# Reading a helical binder against a bacterial acetyltransferase domain

## The target and its site

What is the target? It is an N-acetyltransferase domain-containing protein from Bacteria, and the sequence here may be one domain of it. Enzymes of this family typically move an acetyl group from acetyl-coenzyme A onto an amine.

Target sequence: MIHLVKVNGGNIYDILSLNVEESQKSFVSDNKTSLAEAYAAVTGGGHVFPFGIYDDDTPVGFVMIGFGTDEYWEDHPGVAEDNYNIWRFMIDFRYQNKGFGRAAMKLILDFVRTYPCGKADKCWISYEPENTVAEKLYSSFGFEPNGETDGNEIVAVLNL

What is the binder? It is a minibinder of 90 residues, and this is the first parent sequence.

Starting binder sequence: MSDDDEDLENSPENLAERNRLVEEIAAELKELLAKNPGVSEEDKERIMADFRALAAAVNPNNFSWREKLELVRILMALAAQDLALEAAAQ

In silico complex, binder last:
């Protein structure tokens, strides 16, 4: 059964060991960077919720959900103000193409709709223009580009 | 992290620097907690004790002590956020 578990002292090293590319695995790479960004956000007045994605007791992925902006985020999209976002989302290479990404998206949006930082109208994400797999997944959940960018990434928005 | 890295991490110089980092993180966590007026003094004391326990339990194996303390720093900031959100919901 797929479910979300808050990152904590008991699971953080398991979460850091997840990666998208087994042959080039570097423990220091994507999830550690995401957690460092969560620290910067929280200390800058923002709100961030990192979760492991679990199939029963097996960690299969990582998601980081955010709300609003923080004082260290100079060039945020306009939609980031007072709205939720899916900041990071990955499924470990070993568990890809098994429906875990779609199942996790349902749970992520369920969490967002509990409104942990208060009611908001929108949830947003961003992705590289070349990432057609991500675009198709997000579009299937109702995310649509709104014309903004986040750096080189397309911003897509879902009305909550 | 190799066995050679573990030997270097337990030198007197690294232990002193490790203690300085622990106190730096403790000060940061106190400031973060102080900015949350709804969090009780008892909860602030408990989260500080939890931080000290986690920091003392750091063991350099696959990661350096510095890397592990940075992770503890992150976890404690997230825990402080959770307490502040819970207090605001009351």
């Amino acid at each position: 059964m797929i479910h979300l578990v808050k990152v904590n002292g008991g699971n953080i090293y398991d979460i850091l060991s997840l990666n998208v590319e087994e042959s080039q695995k570097s423990f220091v790479s994507d999830n550690k960077t995401s957690l460092a960004e969560a620290y910067a956000a929280v200390t800058g007045g923002g709100h961030v919720f990192p979760f492991g994605i679990y199939d029963d007791d097996t960690p299969v992925g990582f998601v980081m959900i955010g709300f609003g902006t923080d004082e260290y985020w100079e060039d945020h999209p306009g939609v980031a103000e007072d709205n939720y976002n899916i900041w990071r989302f990955m499924i470990d290479f070993r568990y890809q193409n098994k429906g875990f990404g779609r199942a996790a998206m349902k749970l992520i949006l369920d969490f967002v709709r509990t409104y942990p930082c208060g009611k908001a109208d929108k949830c947003w994400i961003s992705y590289e223009p070349e990432n057609t797999v991500a675009e198709k997944l997000y579009s299937s959940f109702g995310f649509e580009p709104n014309g903004e960018t986040d750096g080189n990434e397309i911003v897509a928005v879902l009305n909550l | 992290m190799s066995d050679d890295d573990e030997d270097l991490e337990n030198s007197p110089e690294n232990l002193a620097e490790r203690n300085r980092l622990v106190e730096e993180i403790a000060a940061e966590l106190k400031e973060l907690l102080a900015k949350n007026p709804g969090v009780s003094e008892e909860d602030k004391e408990r989260i500080m004790a939890d931080f000290r326990a986690l920091a003392a339990a750091v063991n350099p194996n696959n990661f350096s002590w510095r890397e592990k303390l940075e992770l503890v720093r992150i976890l404690m900031a997230l825990a402080a956020q959770d307490l502040a959100l819970e207090a605001a919901a009351q």

Where does it sit? Its third helix lies along a mostly greasy patch of the target, formed by I12, Y13, L16, L35, Y39 and V42, with V7, P50 and F49 further out. Two target lysines, K6 and K32, add positive charge. On the binder, L71, I74, L75, L78 and L85 supply greasy contacts, while E67 and D82 form salt bridges with K32 and K6. The loop residue F63 touches Y13 and L16, and E28 on helix 1 hydrogen-bonds to Y39.

How far can the outcomes be trusted? Structures and outcomes alike are computed, so each answer below describes a forecast shift in binding, not one observed in the laboratory.

## The F63 loop and nearby helix 3

What's the effect of F63→A on binding to the target? Neutral, by prediction. In the parent sequence, the binder's F63 rests its ring against the target's Y13 and L16. A63 is too short to keep any steady contact there. K68 also loses Y13 and L85 loses H47, while L32 gains V42. One likely reason for the small effect is that L71 still covers Y13 and L16. The parent sequence stays as it was.

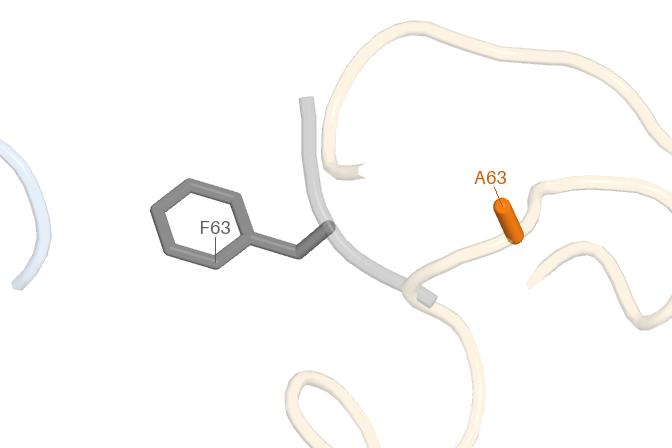
Close-up of F63→A, with the old binder laid onto the new pose, the old side chain in gray and the new one in orange (target residues are blue in these views, but none is close enough to be drawn). Here and below, any dashes link polar atoms that lie close in one sampled model; some don't hold up in repeat predictions, and the text doesn't count them.

After L8→P/E24→Q/F63→A/L75→V, how well does this binder bind? Probably far less well than before. The model no longer finds a placement it trusts, so there are no new contacts to read. In the parent sequence, L8 (in a loop) and E24 (on helix 1) have no steady contact with the target, while L75 on helix 3 meets V7, N8 and I12. Valine is smaller than leucine and may fill that spot less well. F63→A alone is predicted to be neutral, so the harm probably needs at least one of the other replacements, but the trial can't say which. The parent sequence is kept.

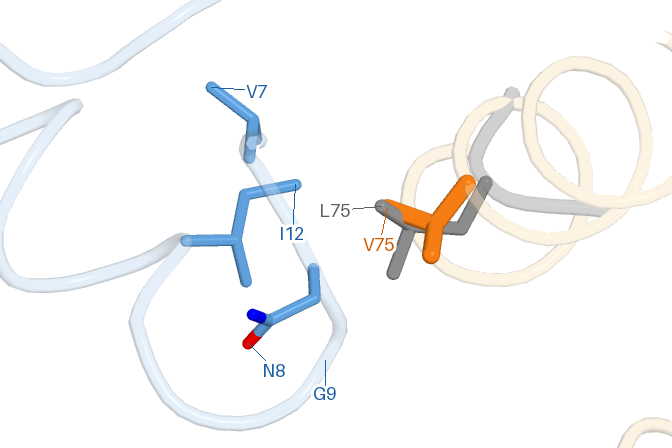
Close-up of L75→V, with the target's V7, N8, G9 and I12.

Any binding penalty from A77→F/L85→A? Yes, a large one is predicted. Both positions are on helix 3: A77 lies against the target's Y39, and L85 against H47 and F49. With both changed, no dependable pose emerges. Phenylalanine is much bulkier than alanine, and alanine much smaller than leucine, so crowding at one end and a gap at the other are both plausible. The trial can't separate them, and neither replacement is carried forward.

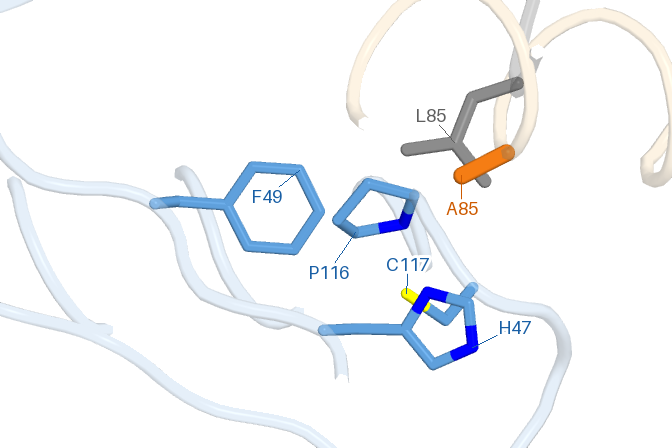
Close-up of L85→A, with the target's H47, F49, P116 and C117.

Does L32→A/E67→L render the binder less effective at binding the target? Yes, far less effective, according to the prediction. L32, on helix 1, only grazes the target's V42, whereas E67, on helix 3, forms a salt bridge with K32. Leucine has no charge to offer that lysine, which may be the costlier loss, though the two replacements are tested only together. The modelled complex is too uncertain to show what replaces the old contacts. The parent sequence is unchanged.

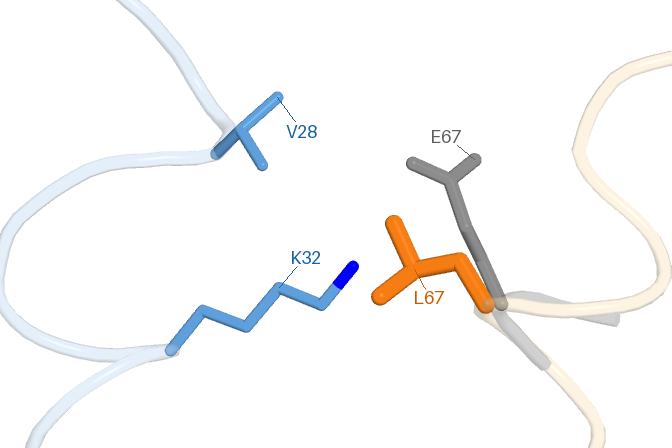
Close-up of E67→L, with the variant laid onto the earlier design's pose, beside the target's V28 and K32.

## The middle of helix 3

What's the effect of R73→E on binding to the target? Negative, in the model's estimate. R73 lies against the target's Y39. E73 still does so and even adds a hydrogen bond to it. Elsewhere, however, E28 loses its own hydrogen bond to Y39 and F63 loses Y13, while E67 gains packing against K32. The swap puts a second acid beside Y39, near E28, and that crowding of like charges may explain the cost. The parent sequence keeps R73.

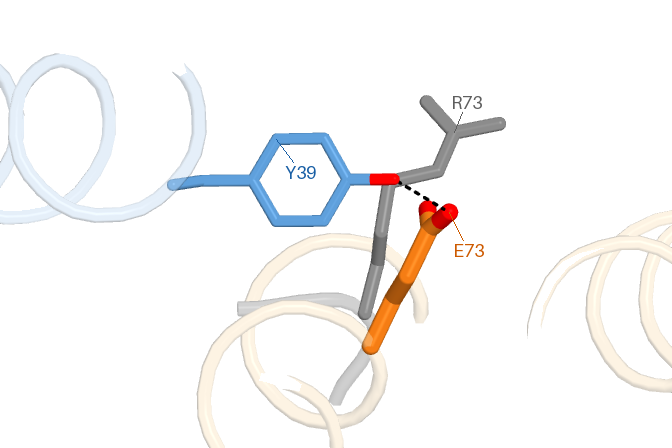
Close-up of R73→E, with the target's Y39.

After L71→D, how well does this binder bind? Probably less well than before. L71 sits against the target's I12, Y13 and L16. D71 keeps I12 and Y13, hydrogen-bonds to Y13 and forms a salt bridge with K32, but it loses L16. F63 and K68 both lose Y13 as well, although L32 gains V42 and R73 gains a hydrogen bond to Y39. The new polar contacts don't appear to make up for placing a charge on a greasy patch. L71 stays in the parent sequence.

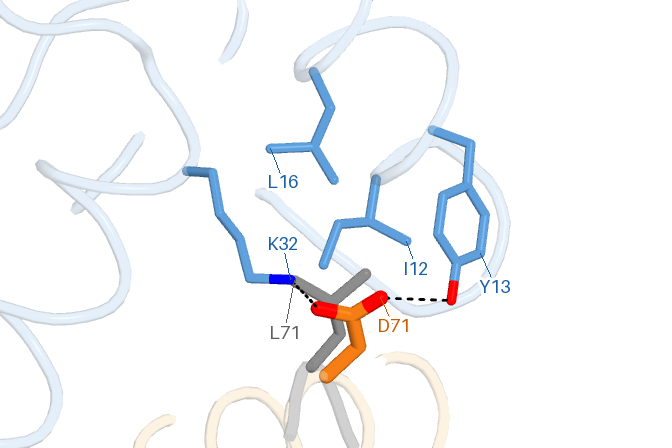
Close-up of L71→D, with the target's I12, Y13, L16 and K32.

Any binding penalty from F63→G/L71→M/L75→W/L85→F? Yes, a large one is expected. Four contact positions change at once: F63 against Y13 and L16, L71 against I12, Y13 and L16, L75 against V7, N8 and I12, and L85 against H47 and F49. The replacements are still mostly greasy, yet the binder can't be placed with confidence. Tryptophan is far larger than leucine and may not fit where L75 was, but no single replacement can be blamed. The parent sequence stands.

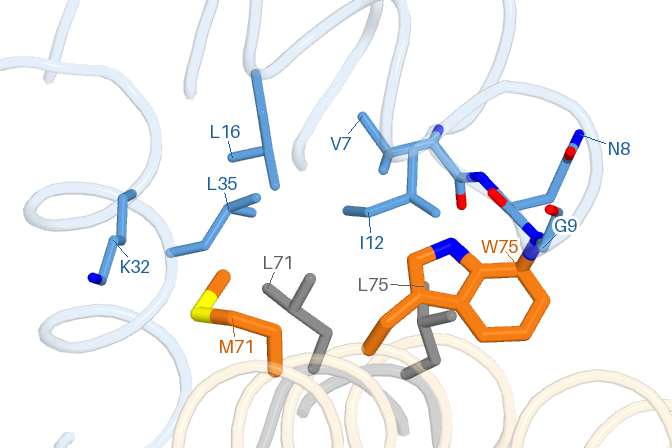
Close-up of L75→W and L71→M, with the target's V7, N8, G9, I12, L16, K32 and L35.

Does E28→D/L75→D render the binder less effective at binding the target? Yes, it is predicted to be less effective. E28 hydrogen-bonds to Y39 from helix 1, but the shorter D28 has no steady contact with the target. D75 stays against N8, and its side chain hydrogen-bonds to the backbone of G9, but the greasy contacts with V7 and I12 are gone. F63 also loses Y13. Aspartate's charge probably suits that greasy pocket poorly, though D28 may share the blame. Neither replacement is kept.

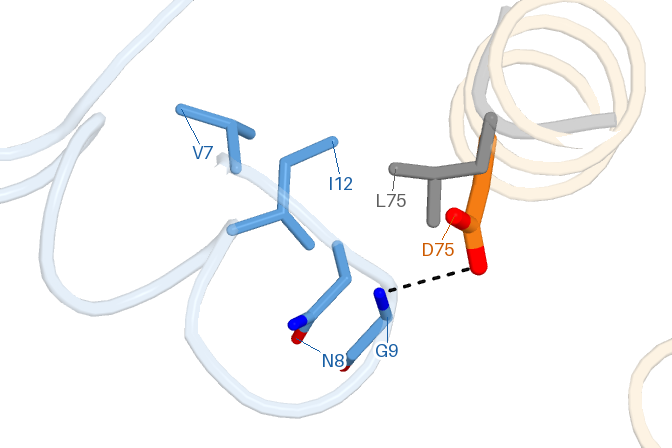
Close-up of L75→D, with the target's V7, N8, G9 and I12.

## Helices 1 and 2, and the Y39 side of helix 3

What's the effect of R18→H/D50→E on binding to the target? Positive, the prediction says. R18 is on helix 1 and D50 on helix 2, and neither has a steady contact with the target before or after. The one listed change is a loss, of K68 from Y13. The contacts therefore don't explain the gain, and the two replacements can't be told apart. Both are carried forward into the new parent sequence.

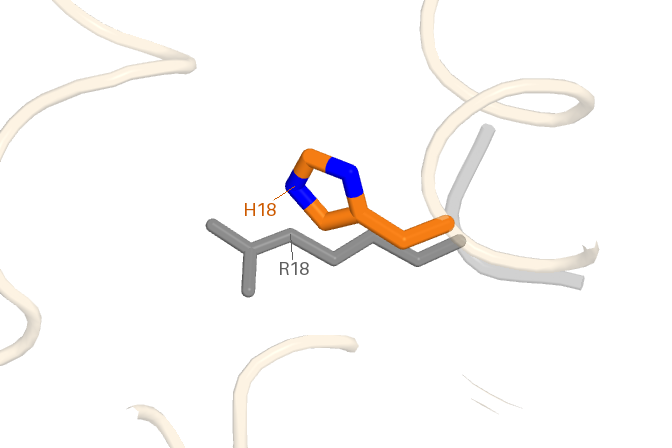
Close-up of R18→H, where no target residue is close enough to be drawn.

After A77→V, how well does this binder bind? Probably better than before. A77, on helix 3, touches only the target's Y39. V77 keeps that contact and adds V42 and T43, while E28 now packs against Y39 as well. Valine is a little larger than alanine and just as greasy, so it likely fills space that alanine left open. As a single replacement, it takes the credit itself. V77 joins the parent sequence.

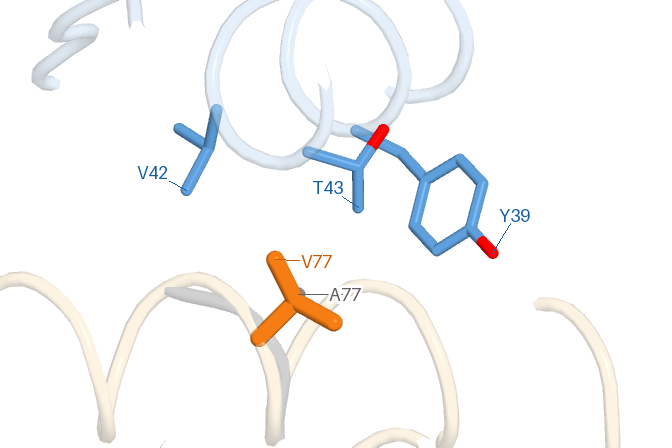
Close-up of A77→V, with the target's Y39, V42 and T43.

Any binding penalty from F63→L/E67→S/R73→K/D82→A? Yes, and the model expects it to be severe. F63 touches Y13 and L16, E67 pairs with K32, R73 packs on and hydrogen-bonds to Y39, and D82 pairs with K6. Serine and alanine carry no charge, so both salt bridges to target lysines lose their acid, a likely part of the cost. R73→K at least keeps its positive charge. With no trustworthy pose, the shares can't be divided. The parent sequence remains.

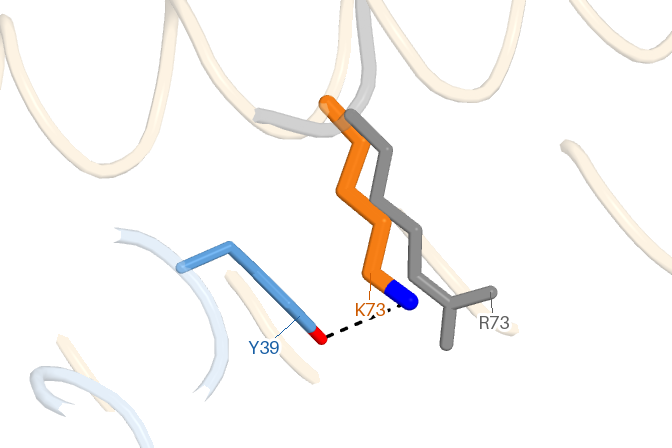
Close-up of R73→K, with the target's Y39.

Does N36→A/F51→M/A57→E/A79→R render the binder less effective at binding the target? No, more effective, by prediction. N36 and A57 are in loops, F51 is on helix 2 and A79 on helix 3. None has a steady contact with the target, before or after. R73 even loses its hydrogen bond to Y39, though it still packs there. The contacts give no reason for the gain, and it belongs to the four together. All four enter the parent sequence.

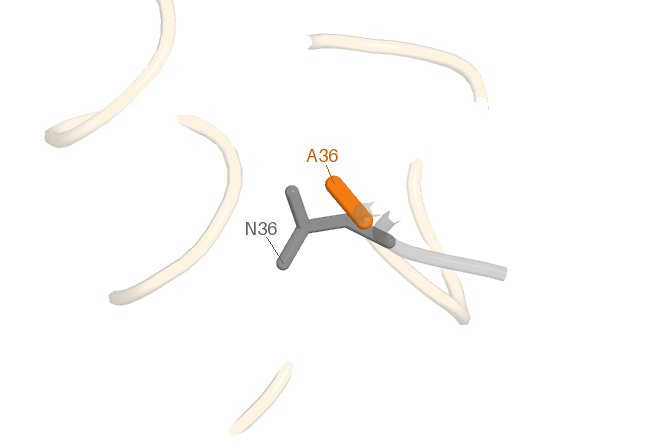
Close-up of N36→A, where no target residue is close enough to be drawn.

## The helix 3 core and its surroundings

What's the effect of I74→L/V77→S on binding to the target? Negative, and strongly so in the prediction. I74 packs on L35 and Y39, and V77 on Y39, V42 and T43. Serine is smaller and more polar than valine, so it probably serves this greasy spot less well. I74→L keeps size and greasiness but changes shape, and its share is unknown. No pose is reliable enough to compare. The parent sequence keeps both residues.

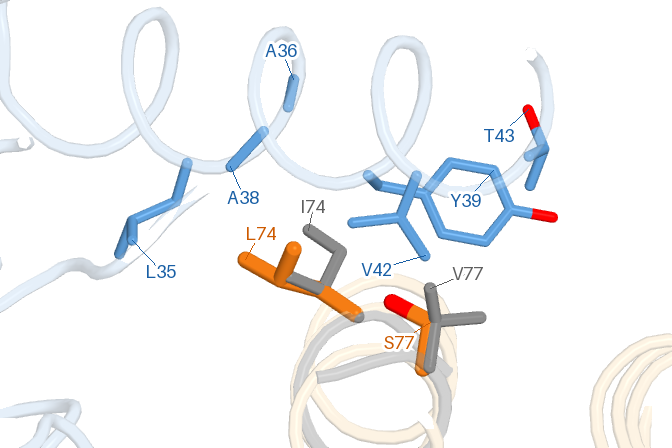
Close-up of I74→L and V77→S, with the target's L35, A36, A38, Y39, V42 and T43.

After I47→A, how well does this binder bind? Probably about as well as before. I47 is on helix 2 and has no steady contact with the target, and neither does A47. No other contact changes, which fits the flat result. The replacement isn't carried forward.

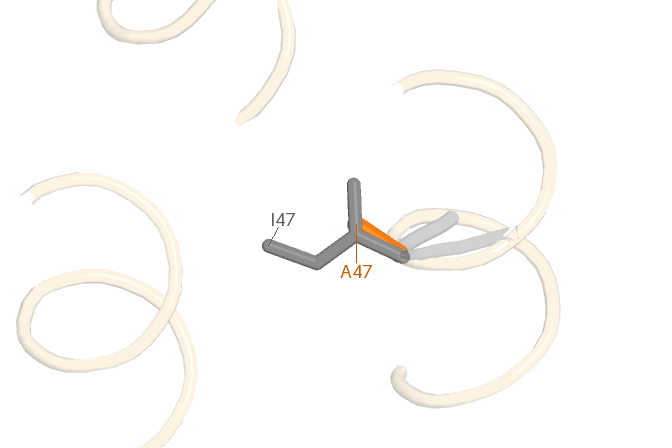
Close-up of I47→A, where no target residue is close enough to be drawn.

Any binding penalty from E28→H/E67→K/L71→I/Q81→V? Yes, a large one, the model suggests. E28 serves Y39, E67 pairs with K32, and L71 covers I12, Y13 and L16. Q81 packs on V42 and H47, and its side chain hydrogen-bonds to the backbone of V48. E67→K sets a positive charge facing the target's own lysine, which should repel it. Valine, for its part, can't make Q81's side-chain hydrogen bond. The pose is lost, so the blame stays shared, and the parent sequence is kept.

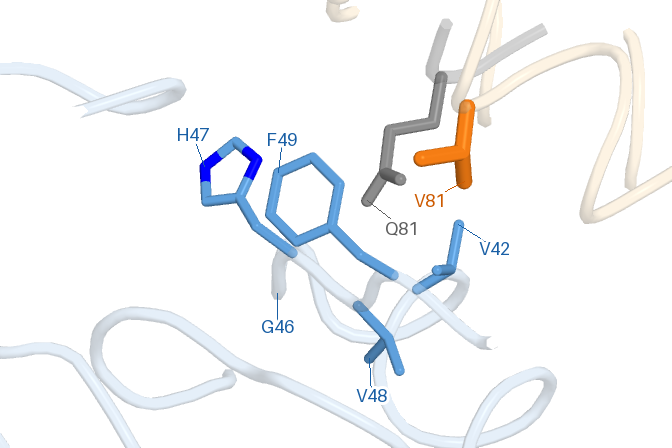
Close-up of Q81→V, with the target's V42, G46, H47, V48 and F49.

## The complex as a whole

Which design comes out best? It is the parent sequence after N36→A/F51→M/A57→E/A79→R, which also carries R18→H, D50→E and A77→V. It is predicted to bind far better than the starting binder, and its modelled interface is confident.

Final binder sequence: MSDDDEDLENSPENLAEHNRLVEEIAAELKELLAKAPGVSEEDKERIMAEMRALAAEVNPNNFSWREKLELVRILMVLRAQDLALEAAAQ

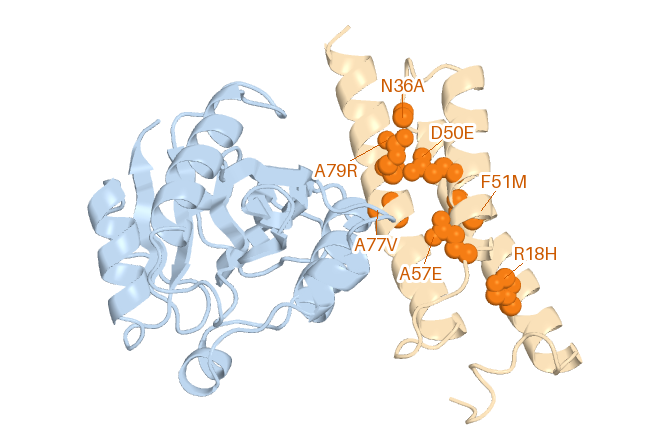
The whole final complex, with the target in pale blue, the binder in pale orange, and the side chains that differ from the start as orange spheres.

## What this target wants from a binder

Which positions carry the interface? Mostly those on helix 3. The predictions favor leucine at 71, over I12, Y13 and L16: aspartate alone is costly there, and methionine and isoleucine appear only in failing groups. They also favor leucine at 75, by V7, N8 and I12, though every test there came with other changes. I74 and L85 look worth keeping on similar, shared evidence.

What suits Y39? At 77, a small, greasy, slightly larger side chain than alanine: valine helps by itself, while phenylalanine and serine appear only in groups that fare far worse. At 73, arginine is favored over glutamate, and lysine is untested alone. E28 is best left in place, with less certainty.

Where does charge belong? Opposite the target's lysines. An acid at 67 faces K32, and each group that removes it is predicted to do far worse. D82 plays the same part for K6, on the evidence of one group. Q81 offers a polar side chain to the backbone of V48, again tested only in company.

What should be avoided? Chiefly, acids on the greasy patch, even when they gain polar contacts, and changing several contact residues at once. F63 seems more forgiving, since alanine alone is predicted to cost nothing. Finally, positions away from the target deserve attention too: two groups of replacements there are predicted to help, for reasons the contacts don't reveal.